# A two-helix minibinder against a DUF2130 protein

A single tryptophan stands out among the residues of this largely helical site, its broad indole ring set between polar and charged neighbours. It belongs to our target, a DUF2130 domain-containing protein from Nitrosomonas sp. Nm33.

Target sequence: MLLNRLRKVISGGDVLHYVFSRSGQQSGVILWESKRTKNWSDAWLVKLREDQRNAKAEVSILVSQALPKGIETFDVVEGVWVAHPRVALPVATILRHALLQVSLARQVSEGQQTKTEMVYQYLTGPRFRQRIEAIIEAFATMQEDLDKERKVIMTQWAKREEQIERVMGATVGMYGDLQGIAGKSLQEIAGLEFEAIEIKELDL

Starting binder, 74 residues: NEKLKKLMKEFKEVAKKLLKVMRKMMEETRKEKKDPENPEKHNEIMRKLLKEAIPLFFKMLDIHFKVLAEVIKS

Backbone model:
Amino acid sequence: MLLNRLRKVISGGDVLHYVFSRSGQQSGVILWESKRTKNWSDAWLVKLREDQRNAKAEVSILVSQALPKGIETFDVVEGVWVAHPRVALPVATILRHALLQVSLARQVSEGQQTKTEMVYQYLTGPRFRQRIEAIIEAFATMQEDLDKERKVIMTQWAKREEQIERVMGATVGMYGDLQGIAGKSLQEIAGLEFEAIEIKELDL
Amino acid sequence: NEKLKKLMKEFKEVAKKLLKVMRKMMEETRKEKKDPENPEKHNEIMRKLLKEAIPLFFKMLDIHFKVLAEVIKS
Repeated sequence: MLLNRLRKVISGGDVLHYVFSRSGQQSGVILWESKRTKNWSDAWLVKLREDQRNAKAEVSILVSQALPKGIETFDVVEGVWVAHPRVALPVATILRHALLQVSLARQVSEGQQTKTEMVYQYLTGPRFRQRIEAIIEAFATMQEDLDKERKVIMTQWAKREEQIERVMGATVGMYGDLQGIAGKSLQEIAGLEFEAIEIKELDL
Repeated sequence: NEKLKKLMKEFKEVAKKLLKVMRKMMEETRKEKKDPENPEKHNEIMRKLLKEAIPLFFKMLDIHFKVLAEVIKS
């Protein structure tokens, strides 16, 4: 059971979430900005990045119905997490879990700057984001489509199959990424191999 | 590192559970294609499967972060 204490500080319409461990030690800071304006503005990213630096926040997230072109649910744009409101809660949950676990590891391994940087670069990198996006976006899309009118059912069948494949692919990919990261730490254990997760049992 | 190996095995087991639920969702989609006059029946089954899948994903993600934390510590 994760016991997190969030301390909310409002500054000029921004929300700061302080993430704390059970011991009360601060694990990190998430800067939140919510925009309800009809049109996306790249200036929001510039402002939020500046605010992130001033608040010394580890992560910033911009929640807006208006998103940059090419983004349907969420992405990381120039170091800022940008999310549609329909996925903001799961994205925030992921970020809080990441900050807590990384902070706990830093407390134990103060001299491990290289491994901390490697993990941080993975968590902010495109491969991790693409896998999380695939799963969160697929779940959100399926949930919305299942709640809506049945008149588009035939096009939904093809979409469902595609989204299911996205989740399965991302799940297998996350395991492979983790094996690669963990394998660097386990290479001196002679010949140990993690069995690949098989998806060929799907009879399509 | 024994803790890291244990965590990787735990991740694998939860990932397999999620994949199994996803396969059931694929099979139910195929059943609906063959029974197009009863979409609500199949949609209810899909809602249950999706409700099962989402917690498995977050459990998998929790283990994922624990693995990364253990890599940092080792």

All structures and outcomes here are computed rather than measured, and real binding may differ. Each mutant is built on, and compared with, the best design so far, called the parent sequence. Mutations always refer to the binder.

## Along the two binder helices

The V71I mutant, modelled with the target, seems no different as a binder. It adds one carbon to a branched side chain on helix 2. The starting design has no reliable placement on the target, and neither does this mutant, so we have no contacts to compare.

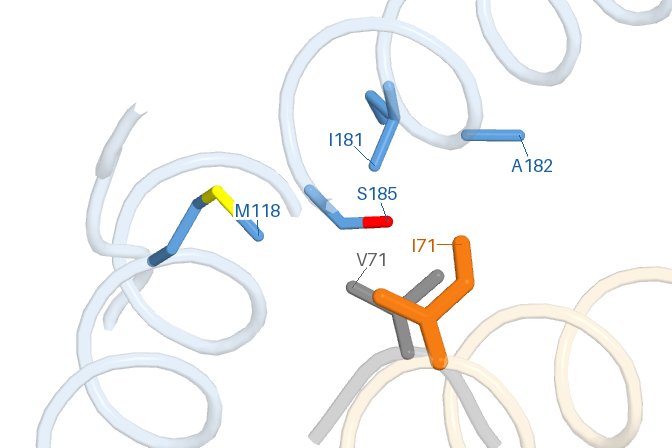
V71I near target Ile181, Ala182 and Ser185, with the old side chain gray, the new one orange and target residues blue. Dashes in these pictures mark polar contacts in a single prediction; the text counts only contacts that most of the models share.

N43I is predicted to have little effect on binding. Trading an amide for a hydrocarbon on helix 2 leaves the binder's position unresolved.

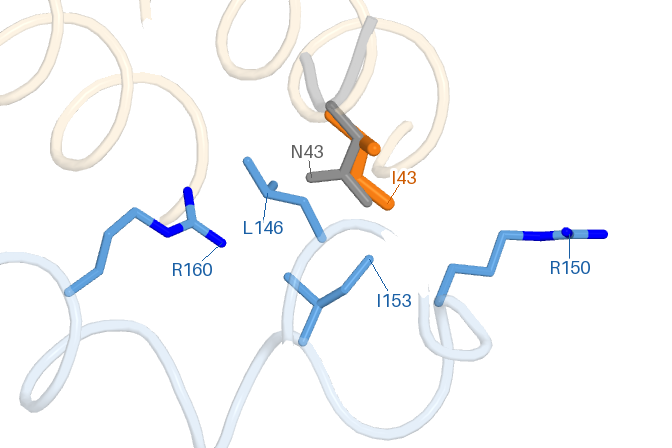
N43I with target Leu146, Arg150 and Ile153.

The M60E mutant is expected to engage the target about as strongly as the parent sequence. A flexible hydrophobic residue on helix 2 becomes an acid, but without a settled complex we cannot conclude that the site tolerates charge.

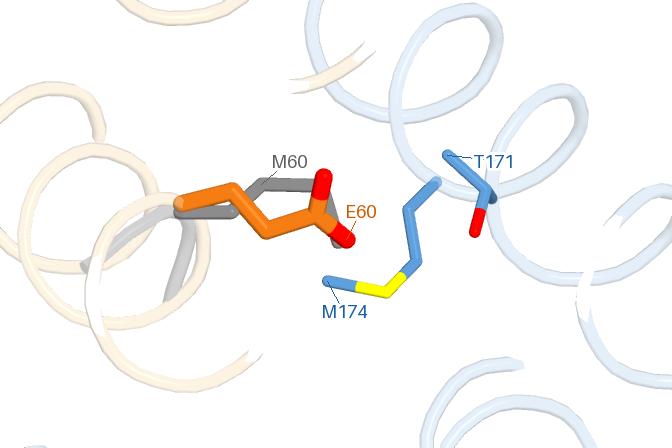
M60E with target Thr171 and Met174.

For F11W, the prediction suggests no change in affinity. The larger aromatic ring on helix 1 does not settle the docking either.

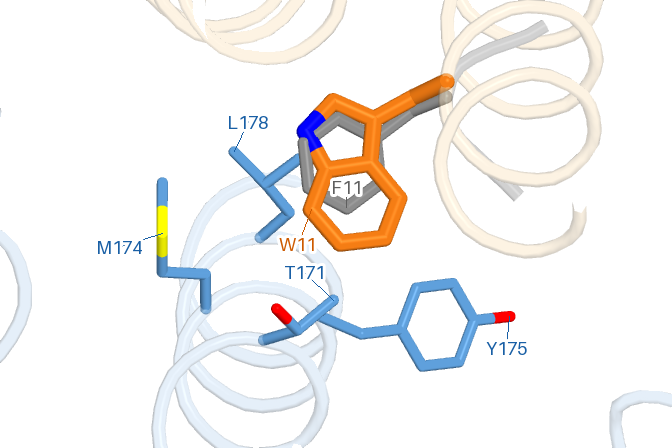
F11W with target Met174, Tyr175 and Leu178.

E32L/E40L/K73R probably loses affinity, going by the model. Two acids, one on each helix, become leucines, while position 73 stays positive. The complex remains uncertain, and no single mutation can be blamed.

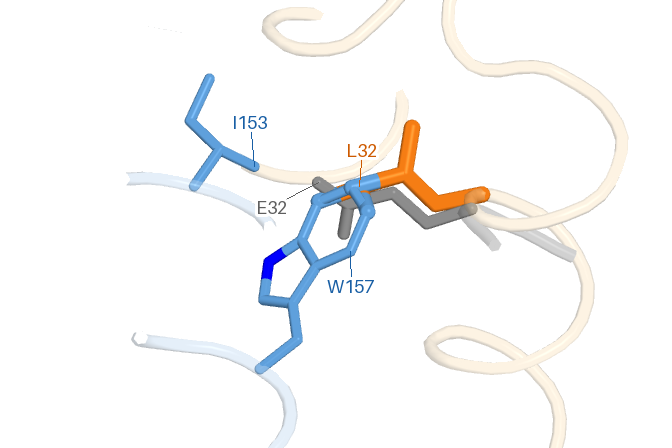
E32L with target Ile153 and Trp157, the old binder laid onto the new pose.

Applied to this binder, A69D is predicted to be neutral for binding. Adding a carboxylate late in helix 2 yields no dependable contacts.

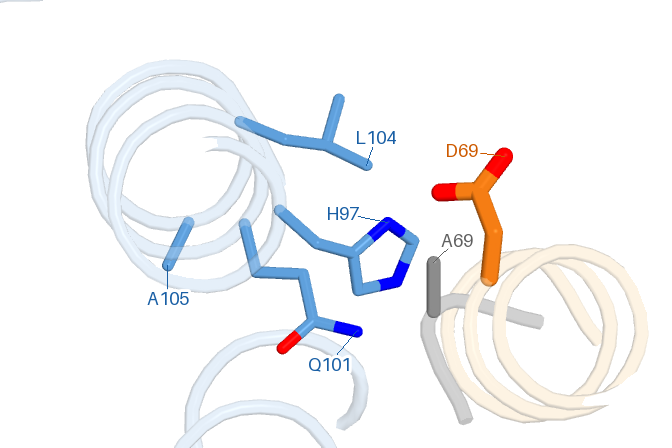
A69D with target His97, Gln101 and Ala105.

Modelled with the target, L19N/L61N/A69G appears to be a weaker binder. Each helix loses a leucine, and both asparagine and glycine are poorer helix formers than the residues they replace. The fold may suffer, though there is no trustworthy interface to inspect.

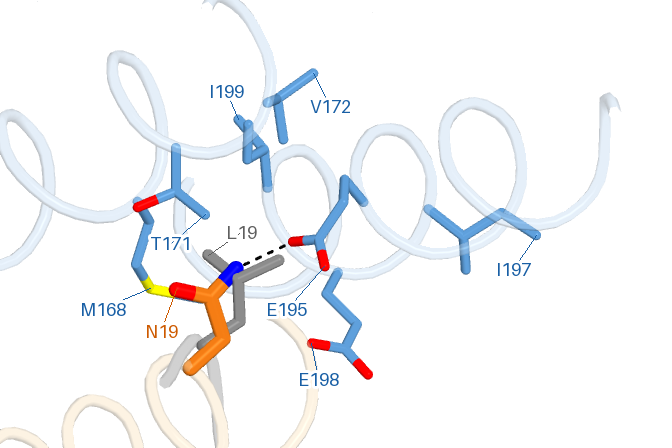
L19N with target Met168, Thr171 and Val172.

E40K/N43Q/H64F leaves predicted binding about where it was. Helix 2 receives a charge reversal, a longer amide and a nonpolar ring, and its placement stays ambiguous.

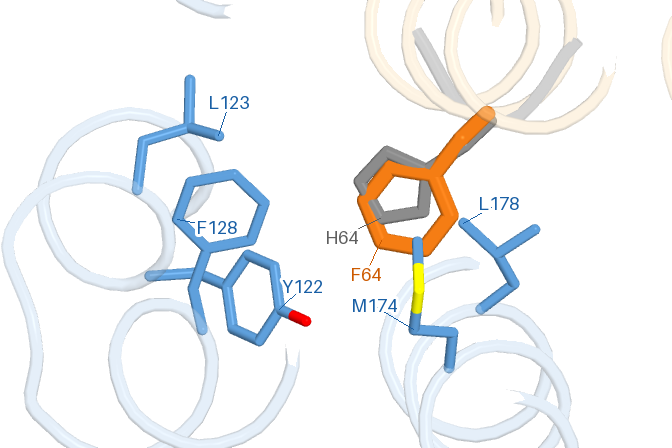
H64F with target Tyr122, Phe128, Met174 and Leu178.

The R23M mutant is computed to hold the target about as well as the parent sequence. Removing this positive charge from helix 1 again gives no clear binding mode, and the starting design remains the parent sequence.

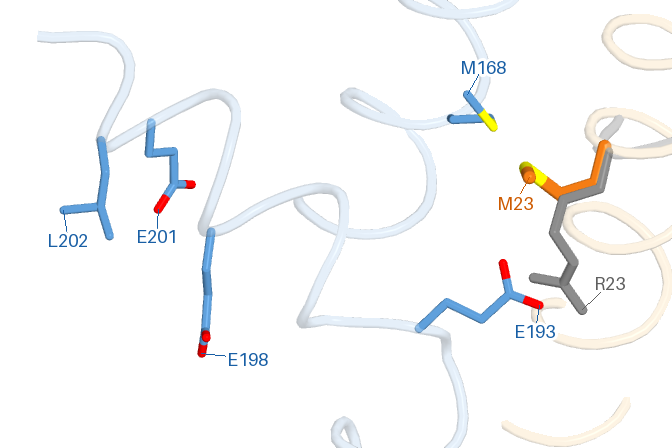
R23M with target Met168, Glu198 and Leu202.

## Around the target's Trp157

For K33R, the model points to a gain in affinity. The binder now has a well-defined position, with Arg33, at the end of helix 1, lying against target Trp157 and forming a salt bridge with target Glu161. Lysine is positive too, so charge alone is unlikely to be the reason. Arginine's flat guanidinium group suits aromatic faces and can offer a carboxylate two hydrogen bonds, which plausibly serves both neighbours. K33R enters the parent sequence.

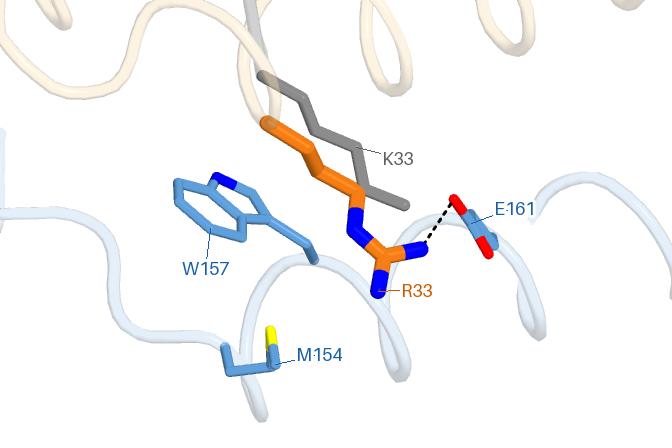
K33R with target Met154, Trp157 and Glu161.

My reading of the prediction for E32A is a probable loss of affinity. In the parent sequence, binder Glu32 rests against target Trp157 and pairs with target Arg160. Alanine has neither the reach nor the charge for this, and the complex becomes uncertain again. We keep Glu32.

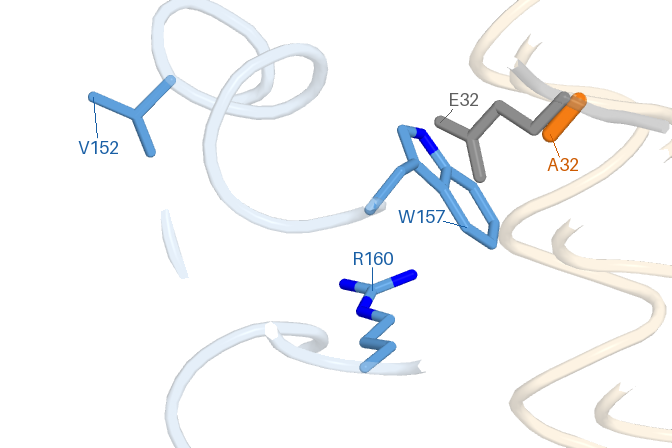
E32A with target Val152, Trp157 and Arg160.

T29S is predicted to be detrimental to binding. Binder Thr29, one helical turn before Arg33, nestles against target Trp157, Arg160 and Glu161. Serine keeps the hydroxyl but drops the methyl group, and the mutant can no longer be placed reliably. That methyl probably fills space among the three target side chains, so Thr29 stays.

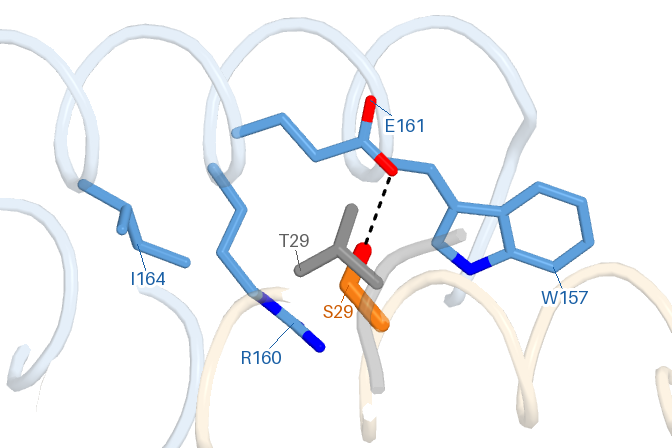
T29S with target Trp157, Arg160 and Glu161.

## The hydrophobic middle

The L18F/L61M/H64F mutant, modelled in the complex, appears to be a far stronger binder. On helix 1, Leu18 only grazes target Phe139 and Thr171, whereas Phe18 sits firmly against both and reaches Val167. On helix 2, Leu61 touches target Ile94, while the longer, unbranched Met61 turns to Phe128, Ile132 and Met174. Binder Phe64 keeps the histidine's contacts with target Phe128, Met174 and Leu178 and adds Tyr122.

Contacts shift elsewhere too. Binder Met8 and Leu19 pick up target Phe194 and Leu202 respectively, and binder Lys12 forms a salt bridge with target Glu195. Meanwhile binder Phe11, Met25 and Phe57 lose target Met174, Ile164 and Ile132, in that order.

A fuller fit to this greasy surface is the likely explanation, but the credit belongs to the set. Recall that H64F also appeared in a combination that made no difference, before the binder had a settled position. All three mutations are carried forward.

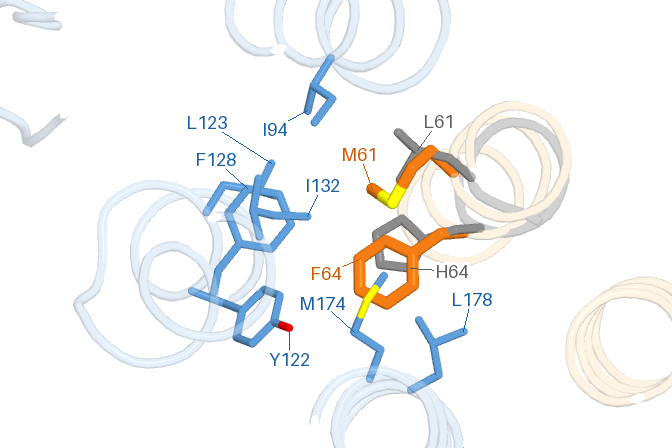
H64F and L61M with target Ile94, Tyr122, Phe128, Ile132, Met174 and Leu178.

M22E improves predicted binding. Met22, in the middle of helix 1, touches target Phe139, Ile164, Val167 and Met168, and glutamate retains only the last two. Binder Phe11 regains target Met174, while binder Met8 loses target Phe194. The acid makes no salt bridge, and these contacts do not readily explain the gain. Glu22 joins the parent sequence.

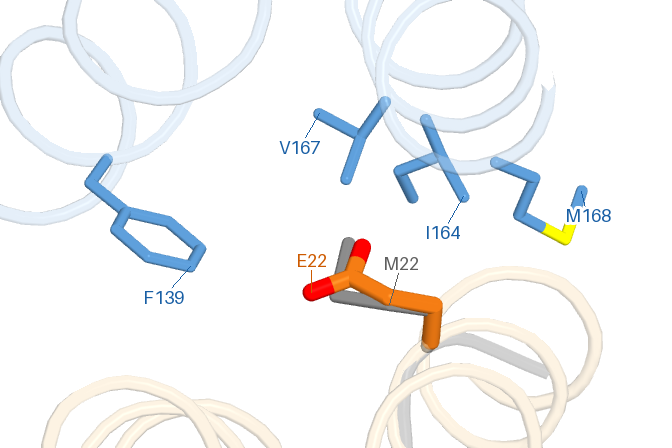
M22E with target Phe139, Ile164, Val167 and Met168.

## The edges of the interface

T29S, made in this newer parent sequence, is predicted to engage the target far less strongly. This time the complex stays well defined, so we can see what changes. Ser29 touches target Glu161 and hydrogen bonds to it, but gives up the threonine's contacts with Trp157 and Arg160. Binder Phe11 also loses target Met174. The new hydrogen bond apparently cannot make up for the lost packing, which fits the earlier result.

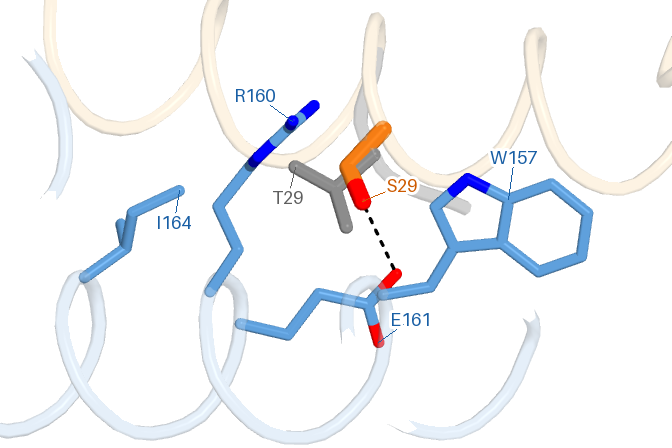
T29S with target Trp157, Arg160, Glu161 and Ile164.

For F58W, the model indicates a loss of affinity. Phe58 on helix 2 touches only target Thr93, and tryptophan extends to Pro90 and Ile94 as well. However, the neighbouring binder Phe57 loses its own contact with Ile94. The bigger ring may be displacing a useful interaction, a reminder that a residue can touch more without helping. Phe58 is retained.

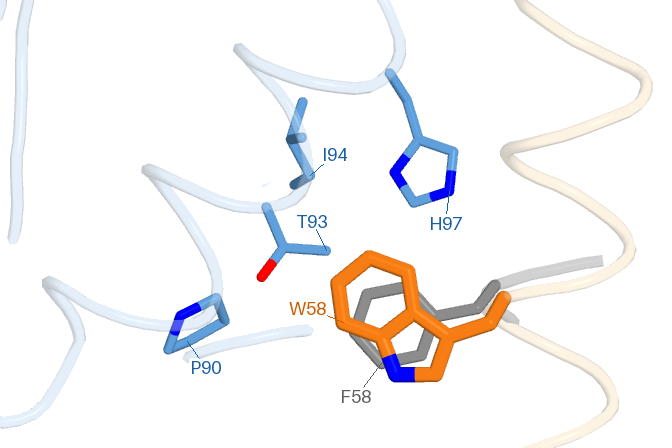
F58W with target Pro90, Thr93 and Ile94.

E32A, on the same parent sequence, probably brings a large drop in affinity according to the model. Glu32's contact with target Trp157 and its salt bridge to Arg160 are again removed, and the binder loses its defined position. Even the refitted hydrophobic middle does not seem to compensate. The earlier, unfavourable triple mutant containing E32L also lacked this acid, although it cannot isolate the effect.

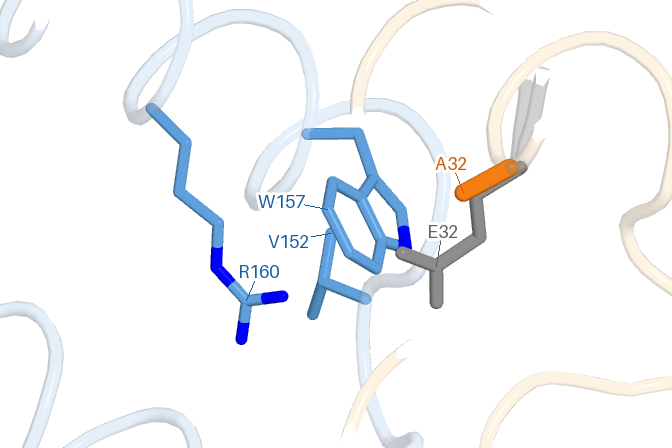
E32A with target Trp157 and Arg160.

## What this target wants

The best design is L18F/M22E/K33R/L61M/H64F. It has a confidently modelled interface and is predicted to bind far better than the starting design.

Final binder: NEKLKKLMKEFKEVAKKFLKVERKMMEETRKERKDPENPEKHNEIMRKLLKEAIPLFFKMMDIFFKVLAEVIKS

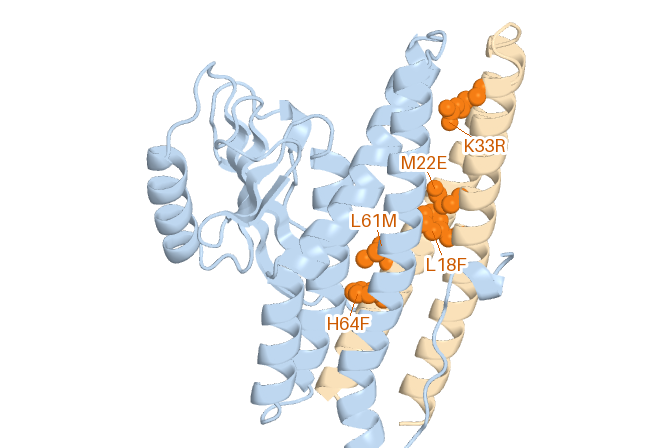
The whole final complex, with the target pale blue, the binder pale orange and the side chains that differ from the start as orange spheres.

The predictions favor a precise trio of binder residues around target Trp157. Arginine at 33 pairs with target Glu161, glutamate at 32 pairs with target Arg160, and threonine at 29 fits against all three. The arginine and glutamate also lie against the tryptophan itself.

Across the middle, they favor large nonpolar side chains, supported as a group: binder Phe18 against target Phe139, and binder Met61 and Phe64 against target Phe128 and Met174. At nearby position 22, glutamate is preferred to methionine, for unclear reasons.

The modelled interface continues through binder Met8 and Phe11 on target Tyr175 and Leu178, binder Leu50 and Phe57 on target Phe139, and binder Phe65 and Leu68 on target Leu123. Binder Arg47 adds a salt bridge to target Glu149. These contacts describe the model without establishing the best residue at each position.

The predictions argue against trimming Thr29 to serine or Glu32 to alanine, and against enlarging Phe58 to tryptophan. Mutations that look neutral before the binder has a settled position say little about what the finished interface will tolerate.